# Reading a nanobody interface on a LigA-like domain, one variant at a time

The target is a LigAB LigA subunit domain-containing protein from Alphaproteobacteria, annotated as an extradiol ring-cleavage dioxygenase. The sequence used here may be only one domain of it.

Target sequence: MTDYWLNKLIFELQGPDGKDQWSNDRANVIARYPLLPEVKEALLQDDIGTLLPLMNPYLMRFFLLLLGHDDQQSIALLEKFQTDNDRERLNG

The binder is a nanobody, a single antibody domain that usually binds through three loops, CDR1 to CDR3. Residues are numbered sequentially along each chain, not by an antibody scheme.

Starting nanobody: DVQLQESGGGSVQAGGSLTLSCTASGLTSSEYYSGWYRQAPGKERELIATIDDDGSTFYKDSVQGRFIITRDNTGDNTKSTVTLQMNRLKPEDTAVYYCNTIFYDTMEETWGQGTRVTVSS

Co-folded model of the target and the binder:
Amino acid sequence: MTDYWLNKLIFELQGPDGKDQWSNDRANVIARYPLLPEVKEALLQDDIGTLLPLMNPYLMRFFLLLLGHDDQQSIALLEKFQTDNDRERLNG
Amino acid sequence: DVQLQESGGGSVQAGGSLTLSCTASGLTSSEYYSGWYRQAPGKERELIATIDDDGSTFYKDSVQGRFIITRDNTGDNTKSTVTLQMNRLKPEDTAVYYCNTIFYDTMEETWGQGTRVTVSS
């Protein structure tokens, strides 16, 4: 379910250097990891619908903060996402 | 309500080991995630390790290979213990360490009050 390299990419972007790199040179950050083509494209397009199911909740929250939401907004978006994508995706 | 109790902090010399524990009570489901954060003086709080509800783990590179997060449910969905084994400690690991849980369904999180770890050179 979770994508290892996507989660590592997001995990390592914590802190001011990571946010600056993502804001200024996202393509270079993406190139450092052996990501699947679909994941790379989703990262370039801010396709949260494709990306969030591949992340653990801690990284989901950080990713939304990286995109510019504050903590409160990120929690609200994730609650809505989880409601729309309920446990049926994990019915196995 | 979910409540977290942290323990195991203290002072240790560089190269030493400490084991932090986070006991959660009042859990209503096994579908939750746990993480450890730390905050050094004058720094922002950072996520250093997570463990998913299926046991998958992720670590920040600065602790990868030295810290081990584990989770032990007692078979009772109302209680669990998450452990952070910290080995080969360095002075830069000095911080207040916080455990955290997030329930997948609600994304609500609970924080512990923190436990201080001091690593002297």

The site on the target is mostly helical. One side offers Tyr4, Asn7, Lys8, Phe11 and Glu12; the middle is built from Asn56, Pro57 and Tyr58; the far side holds Met60, Arg61, Ile75, Leu78, Glu79 and Gln82. It is a largely greasy surface with charges scattered among the nonpolar side chains.

In the starting model, the binder's CDR2 and nearby framework covered the first side, while CDR1 and CDR3 gathered around the target's Tyr58. CDR3 also reached the far side, where the binder's Glu109 formed a salt bridge with the target's Arg61.

The structures and the binding effects described here were all computed from models; none was measured in a laboratory. Each variant was compared with the baseline, the best design up to that point, and replaced it only if predicted to bind better.

## 1. Ser29→Phe and Phe58→Leu

The first variant changed Ser29 in CDR1 to Phe and Phe58 in CDR2 to Leu. Predicted affinity increased, and both mutations entered the baseline.

Phe58 had packed against the target's Tyr4, Asn7 and Phe11. Leu58 kept those neighbors and added Lys8. Residue 29 had no steady target contact before or after, and Met107 in CDR3 lost its contact with the target's Gln82. A plausible reason for the gain is that the smaller, flexible leucine suited this nonpolar patch better than the phenylalanine ring, though the pair was not separated.

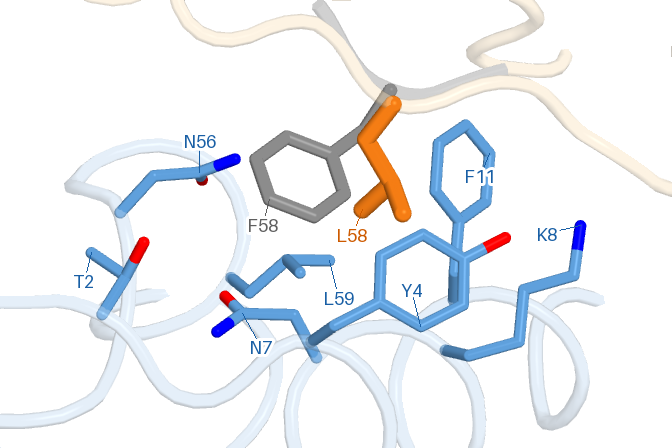
Phe58→Leu beside the target's Tyr4, Asn7, Lys8 and Phe11, with the old side chain in gray, the new one in orange and the target's residues in blue. These views use one predicted model apiece and draw its polar contacts as dashes; a bond that most other predictions lack is treated as absent in the text.

## 2. Asp52→Ser and Leu58→Phe

The next variant changed Asp52 in CDR2 to Ser and returned position 58 to Phe. The combination was predicted to be deleterious, so the baseline kept Asp52 and Leu58.

Phe58 again lacked the contact with the target's Lys8 that Leu58 had made. Asp52 had only brushed the target's Thr2, and Ser52 made no steady contact at all. The poorer packing at 58 may have contributed, but the change at 52 came with it, and the two effects cannot be divided.

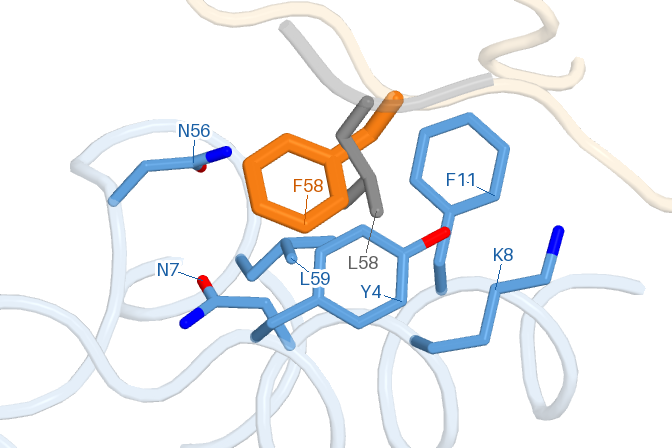
Leu58→Phe near the target's Tyr4, Asn7, Lys8 and Phe11.

## 3. Asp52→Ser and Asn100→Leu

Here Asp52→Ser was paired with Asn100→Leu in CDR3. Predicted affinity decreased sharply, and the baseline stood.

In the baseline, Asn100 served the target's Tyr58 in three ways: a hydrogen bond from its backbone, another from its side chain, and direct packing. The variant's model was too uncertain to show what replaced them. Still, leucine's side chain cannot form hydrogen bonds, so losing that polar link is a likely part of the damage.

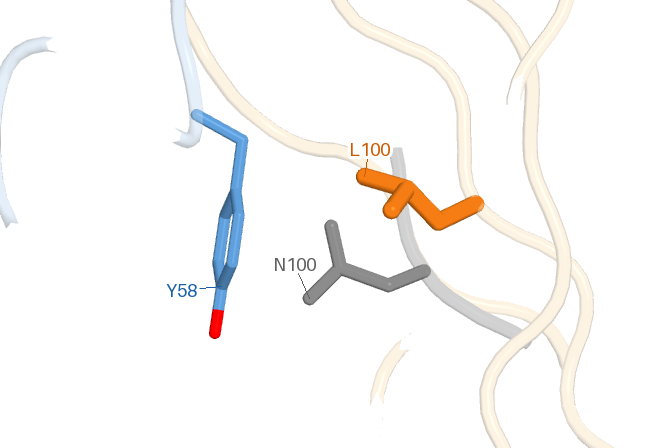
Asn100→Leu facing the target's Tyr58.

## 4. Met107→Ile and Glu109→Asn

This variant altered two CDR3 positions, Met107 to Ile and Glu109 to Asn. The modelled interaction got weaker, and neither mutation was kept.

Met107 had packed against the target's Pro57, Arg61 and Leu78; Ile107 retained only Leu78. At 109, both the old and the new side chain made just a faint contact with Arg61. The clearest difference is therefore the shorter reach of isoleucine, although asparagine also removed a negative charge near the positively charged arginine.

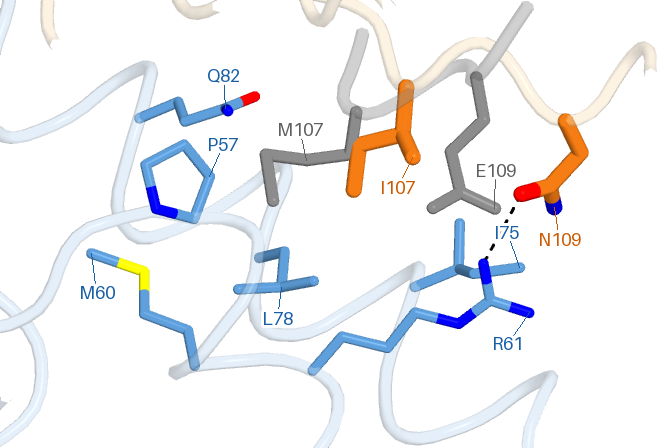
Met107→Ile and Glu109→Asn near the target's Pro57, Arg61 and Leu78.

## 5. Tyr33→Leu and Tyr104→Phe

Two tyrosines changed together: Tyr33 in CDR1 to Leu, and Tyr104 in CDR3 to Phe. The variant was predicted to destabilize the complex, so both tyrosines remained in the baseline.

Tyr33 had packed on the target's Pro57 and Tyr58 and made a backbone hydrogen bond to Tyr58; Leu33 had no steady contact. Tyr104 had packed on Met60 and Gln82 and hydrogen-bonded to Gln82, whereas Phe104 packed on Pro57 instead. The nanobody also shifted on the target, and Thr50 in CDR2 lost its hydrogen bond to Asn56. With so much moving at once, the loss probably reflects the whole rearrangement rather than one missing contact.

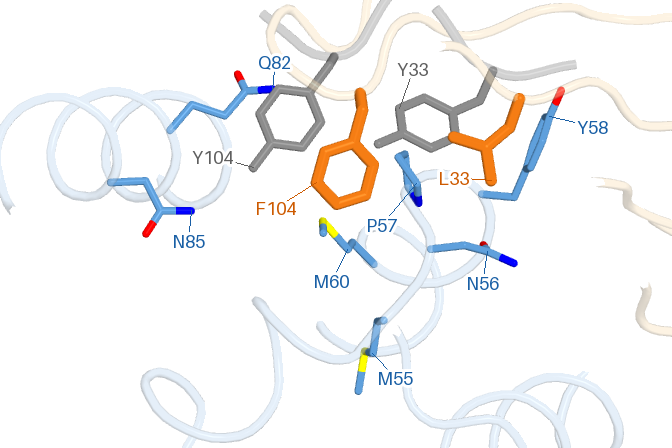
Tyr104→Phe and Tyr33→Leu around the target's Asn56, Pro57, Tyr58, Met60 and Gln82.

## 6. Tyr104→Ala and Met107→Phe

CDR3 changed again, with Tyr104 becoming Ala and Met107 becoming Phe. Predicted affinity increased, and the baseline took on both mutations.

Ala104 gave up the packing on the target's Met60 and the hydrogen bond to Gln82, keeping only faint contacts with Pro57 and Gln82. Phe107 packed on Pro57, Met60 and Leu78, though no longer on Arg61. In the framework, Leu47 gained a contact with the target's Phe62. One reading is that the large aromatic side chain at 107 made up for the Met60 packing lost at 104.

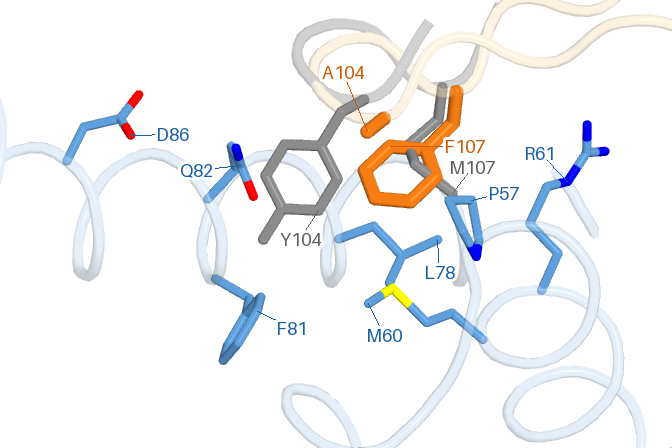
Met107→Phe and Tyr104→Ala near the target's Pro57, Met60, Leu78 and Gln82.

## 7. Gly35→Lys and Asp105→Leu

This variant placed Lys at Gly35 in CDR1 and Leu at Asp105 in CDR3. It was predicted to be strongly deleterious, and the baseline did not change.

Gly35 had made a backbone hydrogen bond to the target's Tyr58, while Asp105 had only grazed Gln82. No reliable arrangement emerged for the variant, so its new contacts cannot be read. Glycine has no side chain, and a long, charged lysine may simply have been hard to fit so close to the target.

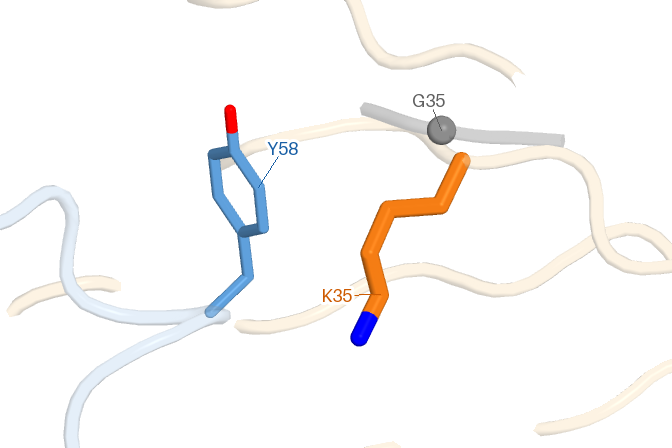
Gly35→Lys beside the target's Tyr58.

## 8. Leu58→Phe and Tyr59→Gln

Phe returned at position 58, this time with Tyr59→Gln next to it in CDR2. Predicted affinity fell by a large margin, leaving Leu58 and Tyr59 in the baseline.

As before, Phe58 lacked the contact with the target's Lys8. Gln59 preserved the hydrogen bond to Lys8, which comes from the binder's backbone and so does not depend directly on the side chain. Leu47 lost its packing on Phe62. These modest changes do not fully account for so large a drop.

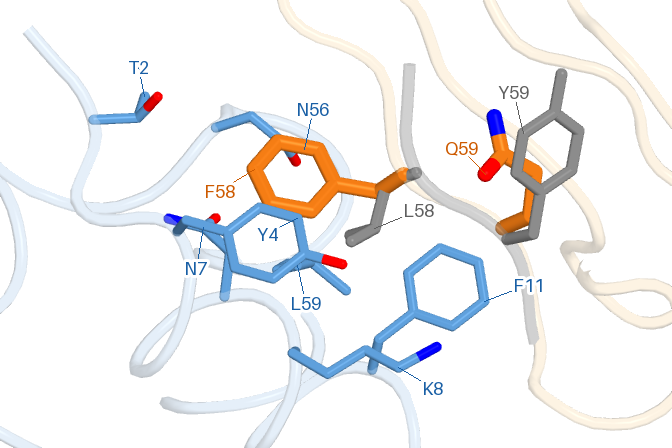
Leu58→Phe and Tyr59→Gln near the target's Tyr4, Asn7, Lys8 and Phe11.

## 9. Tyr33→Val and Ile102→Val

Valine replaced both Tyr33 in CDR1 and Ile102 in CDR3. The modelled interaction became much weaker, and the baseline was retained.

Val33 still packed on the target's Pro57 and Tyr58 and kept its backbone hydrogen bond to Tyr58, but lost the contact with Asn56. Val102 touched the same two residues as Ile102, Pro57 and Tyr58. Leu47 again lost Phe62. Both new side chains are smaller, so looser packing around Tyr58 is a reasonable inference, even though most of the contacts survived.

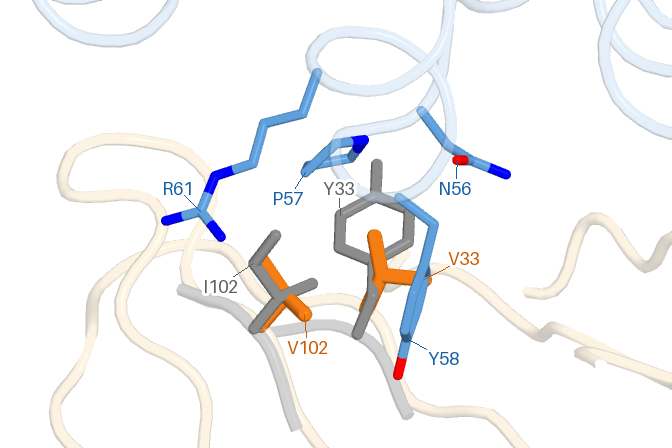
Tyr33→Val and Ile102→Val around the target's Asn56, Pro57 and Tyr58.

## 10. Ser30→Arg and Glu109→Met

This variant combined Ser30→Arg in CDR1 with Glu109→Met in CDR3. It was predicted to be beneficial, and both mutations joined the baseline.

Glu109 had formed a salt bridge with the target's Arg61. Met109 replaced it with packing on Tyr58 and Arg61, and Phe107 gained a backbone hydrogen bond to Arg61. There were losses too: Leu47's contact with Phe62, and a hydrogen bond from the binder's Gln64 to the target's Lys8. Arg30 had no steady contact. Methionine's long nonpolar side chain probably suited Tyr58 better than a charged one, with the caveat that residue 30 changed as well.

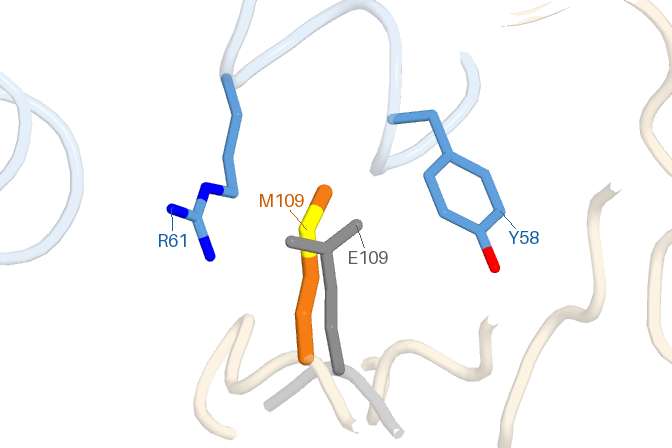
Glu109→Met near the target's Tyr58 and Arg61.

## 11. Thr101→Tyr and Glu108→Val

Two more CDR3 positions changed, Thr101 to Tyr and Glu108 to Val. The pair was predicted to be neutral, so the baseline carried on unaltered.

Tyr101, like Thr101, only skimmed the target's Tyr58. Val108 made a faint contact with Arg61 where Glu108 had none. Elsewhere, Tyr33 lost its backbone hydrogen bond to Tyr58, and Phe107 lost its packing on Arg61. The contacts do not show why those losses left the prediction level.

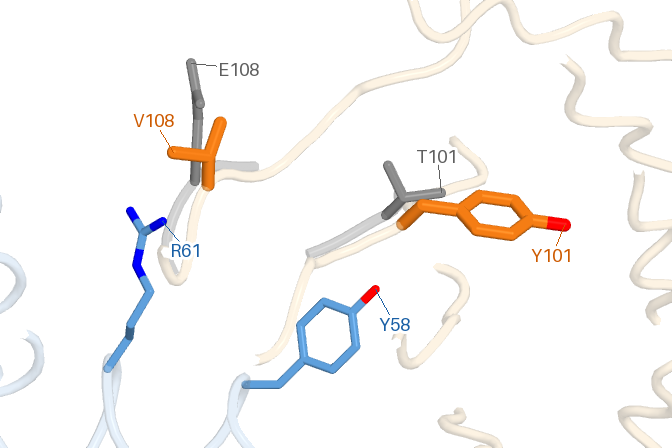
Thr101→Tyr and Glu108→Val beside the target's Tyr58 and Arg61.

## 12. Tyr33→Val and Thr50→Leu

Tyr33→Val appeared again, now with Thr50→Leu in CDR2. The variant was predicted to destabilize the complex badly, and the baseline kept Tyr33 and Thr50.

Val33 once more lost the target's Asn56. Thr50 had hydrogen-bonded to Asn56 and packed on Tyr58; Leu50 lost that bond but packed on Phe11, Asn56, Tyr58 and Leu59. Asp52 picked up a hydrogen bond to Asn56, while Leu47 lost its backbone hydrogen bond to Gln14. Extra greasy contact evidently did not rescue the combination, perhaps because Tyr33's large aromatic side chain was gone.

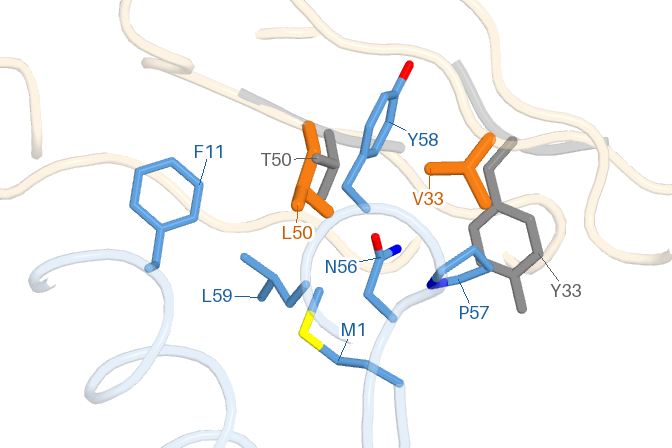
Tyr33→Val and Thr50→Leu near the target's Phe11, Asn56, Pro57, Tyr58 and Leu59.

## 13. Ser56→Asp and Glu108→Lys

Ser56 in CDR2 became Asp, and Glu108 in CDR3 became Lys. Predicted affinity increased, and the baseline adopted both.

Neither Ser56 nor Asp56 had a steady target contact. Glu108 had none either, but Lys108 packed on the target's Ile75. The nonpolar stretch of lysine's long side chain is a likely source of that new contact. Whether it explains the whole gain is uncertain, because Asp56 arrived at the same time.

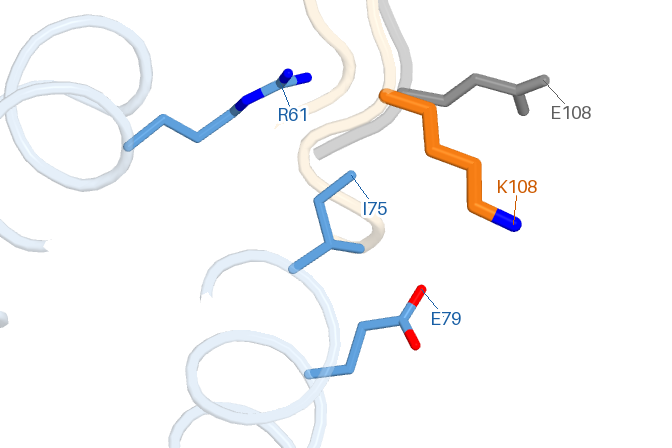
Glu108→Lys near the target's Arg61, Ile75 and Glu79.

## 14. Ser34→Met and Asp105→Gly

This variant carried Ser34→Met in CDR1 and Asp105→Gly in CDR3. Predicted affinity was essentially unchanged, and the baseline stayed in place.

Met34 touched the target's Tyr58 as lightly as Ser34 had. Gly105 dropped Asp105's slight contact with Gln82. Neither position was doing much at the interface, which fits the flat result.

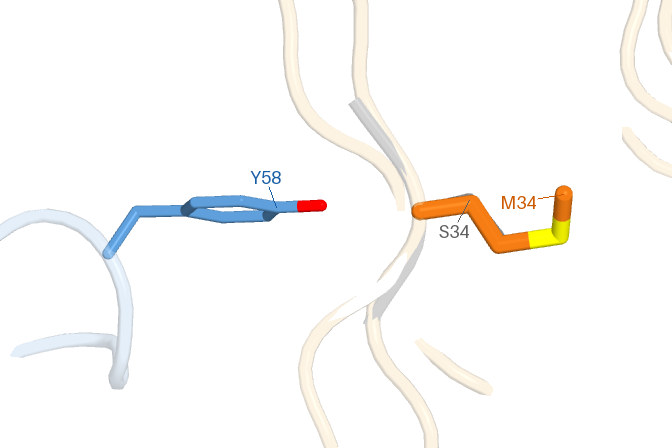
Ser34→Met beside the target's Tyr58.

## 15. Leu58→His and Thr106→Arg

Position 58 changed to His, together with Thr106→Arg in CDR3. The modelled interaction weakened greatly, so the baseline retained Leu58 and Thr106.

His58 kept the target's Asn7 and Phe11 but lost Tyr4 and Lys8. Arg106 lost Thr106's faint contacts with Ile75 and Glu79, and Asn100 lost its side-chain hydrogen bond to Tyr58. Two gains, Leu47 packing on Leu59 and Gln64 hydrogen-bonding to Lys8, did not compensate. Histidine is more polar than leucine, a probable handicap in this greasy patch.

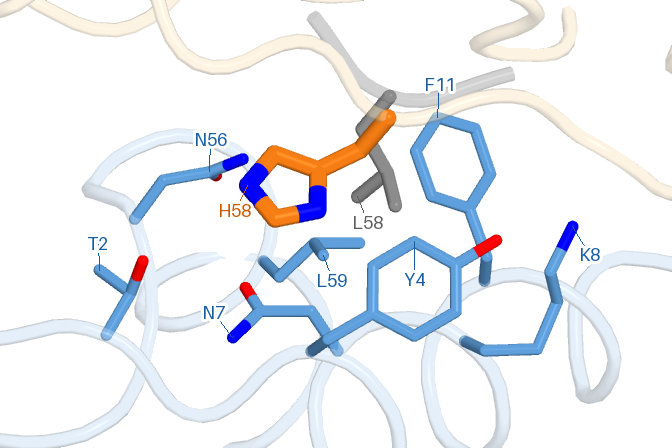
Leu58→His near the target's Tyr4, Asn7, Lys8 and Phe11.

## 16. Ile102→Val and Asp105→Ile

In CDR3, Ile102 became Val and Asp105 became Ile. This was predicted to be strongly deleterious, and the baseline was left as it was.

Val102 still packed on the target's Pro57 and Tyr58. Ile105 exchanged a faint contact with Gln82 for an equally faint one with Glu79. The listed contacts barely changed, so they do not explain the size of the drop; valine's slightly smaller side chain may have filled the space less well.

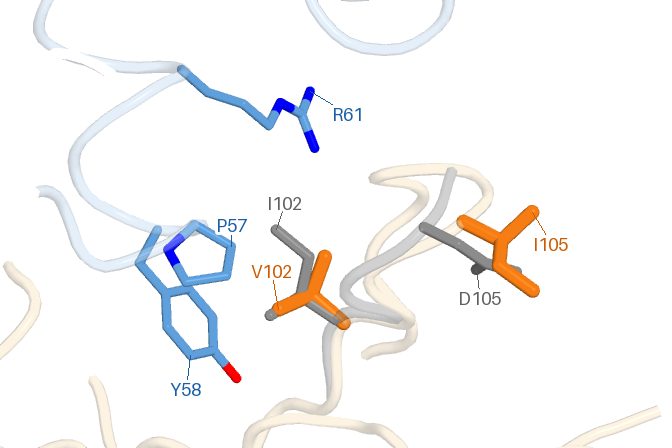
Ile102→Val and Asp105→Ile near the target's Pro57, Tyr58 and Arg61.

## The best design

The best design overall was the variant with Ser56→Asp and Glu108→Lys, which also carried Ser29→Phe, Ser30→Arg, Phe58→Leu, Tyr104→Ala, Met107→Phe and Glu109→Met. Its predicted affinity was far higher than that of the starting nanobody.

Final nanobody: DVQLQESGGGSVQAGGSLTLSCTASGLTFREYYSGWYRQAPGKERELIATIDDDGDTLYKDSVQGRFIITRDNTGDNTKSTVTLQMNRLKPEDTAVYYCNTIFADTFKMTWGQGTRVTVSS

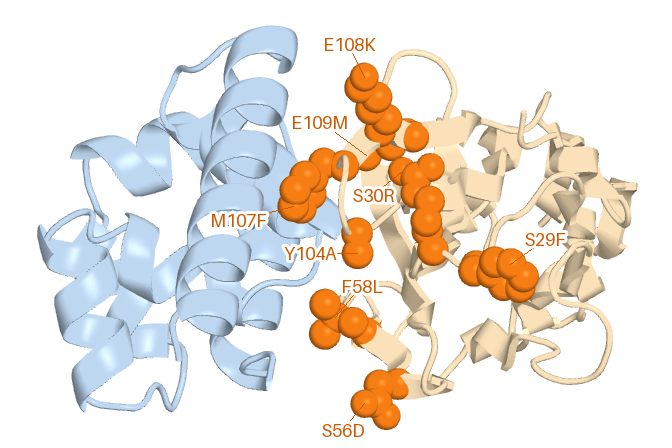
The whole final complex, with the target in pale blue, the binder in pale orange and the side chains that differ from the start shown as orange spheres.

## What this target wants from a binder

The predictions favor a binder that closes around the target's Tyr58. Gly35 and Asn100 supply hydrogen bonds there, and Tyr33 and Ile102 supply packing. Keep a large aromatic side chain at 33, a full-sized isoleucine at 102, no side chain at 35 and a polar asparagine at 100. Every replacement at these positions scored worse, though always alongside another mutation.

At position 58, the patch formed by Tyr4, Asn7, Lys8 and Phe11 favors leucine over phenylalanine or histidine. Nearby, Thr50's hydrogen bond to Asn56 looks worth keeping, while the framework's Asp61 pairs its negative charge with Lys8.

Across Pro57, Met60, Arg61 and Leu78, the predictions favor a broad aromatic side chain at 107, accompanied by a small alanine at 104. Methionine at 109 and lysine at 108 extend the contact to Tyr58, Arg61 and Ile75. Avoid shortening these side chains, and do not assume that a salt bridge with Arg61 is better than good packing.

Positions 29, 30 and 56 made no steady contact, so their share in the gains remains open.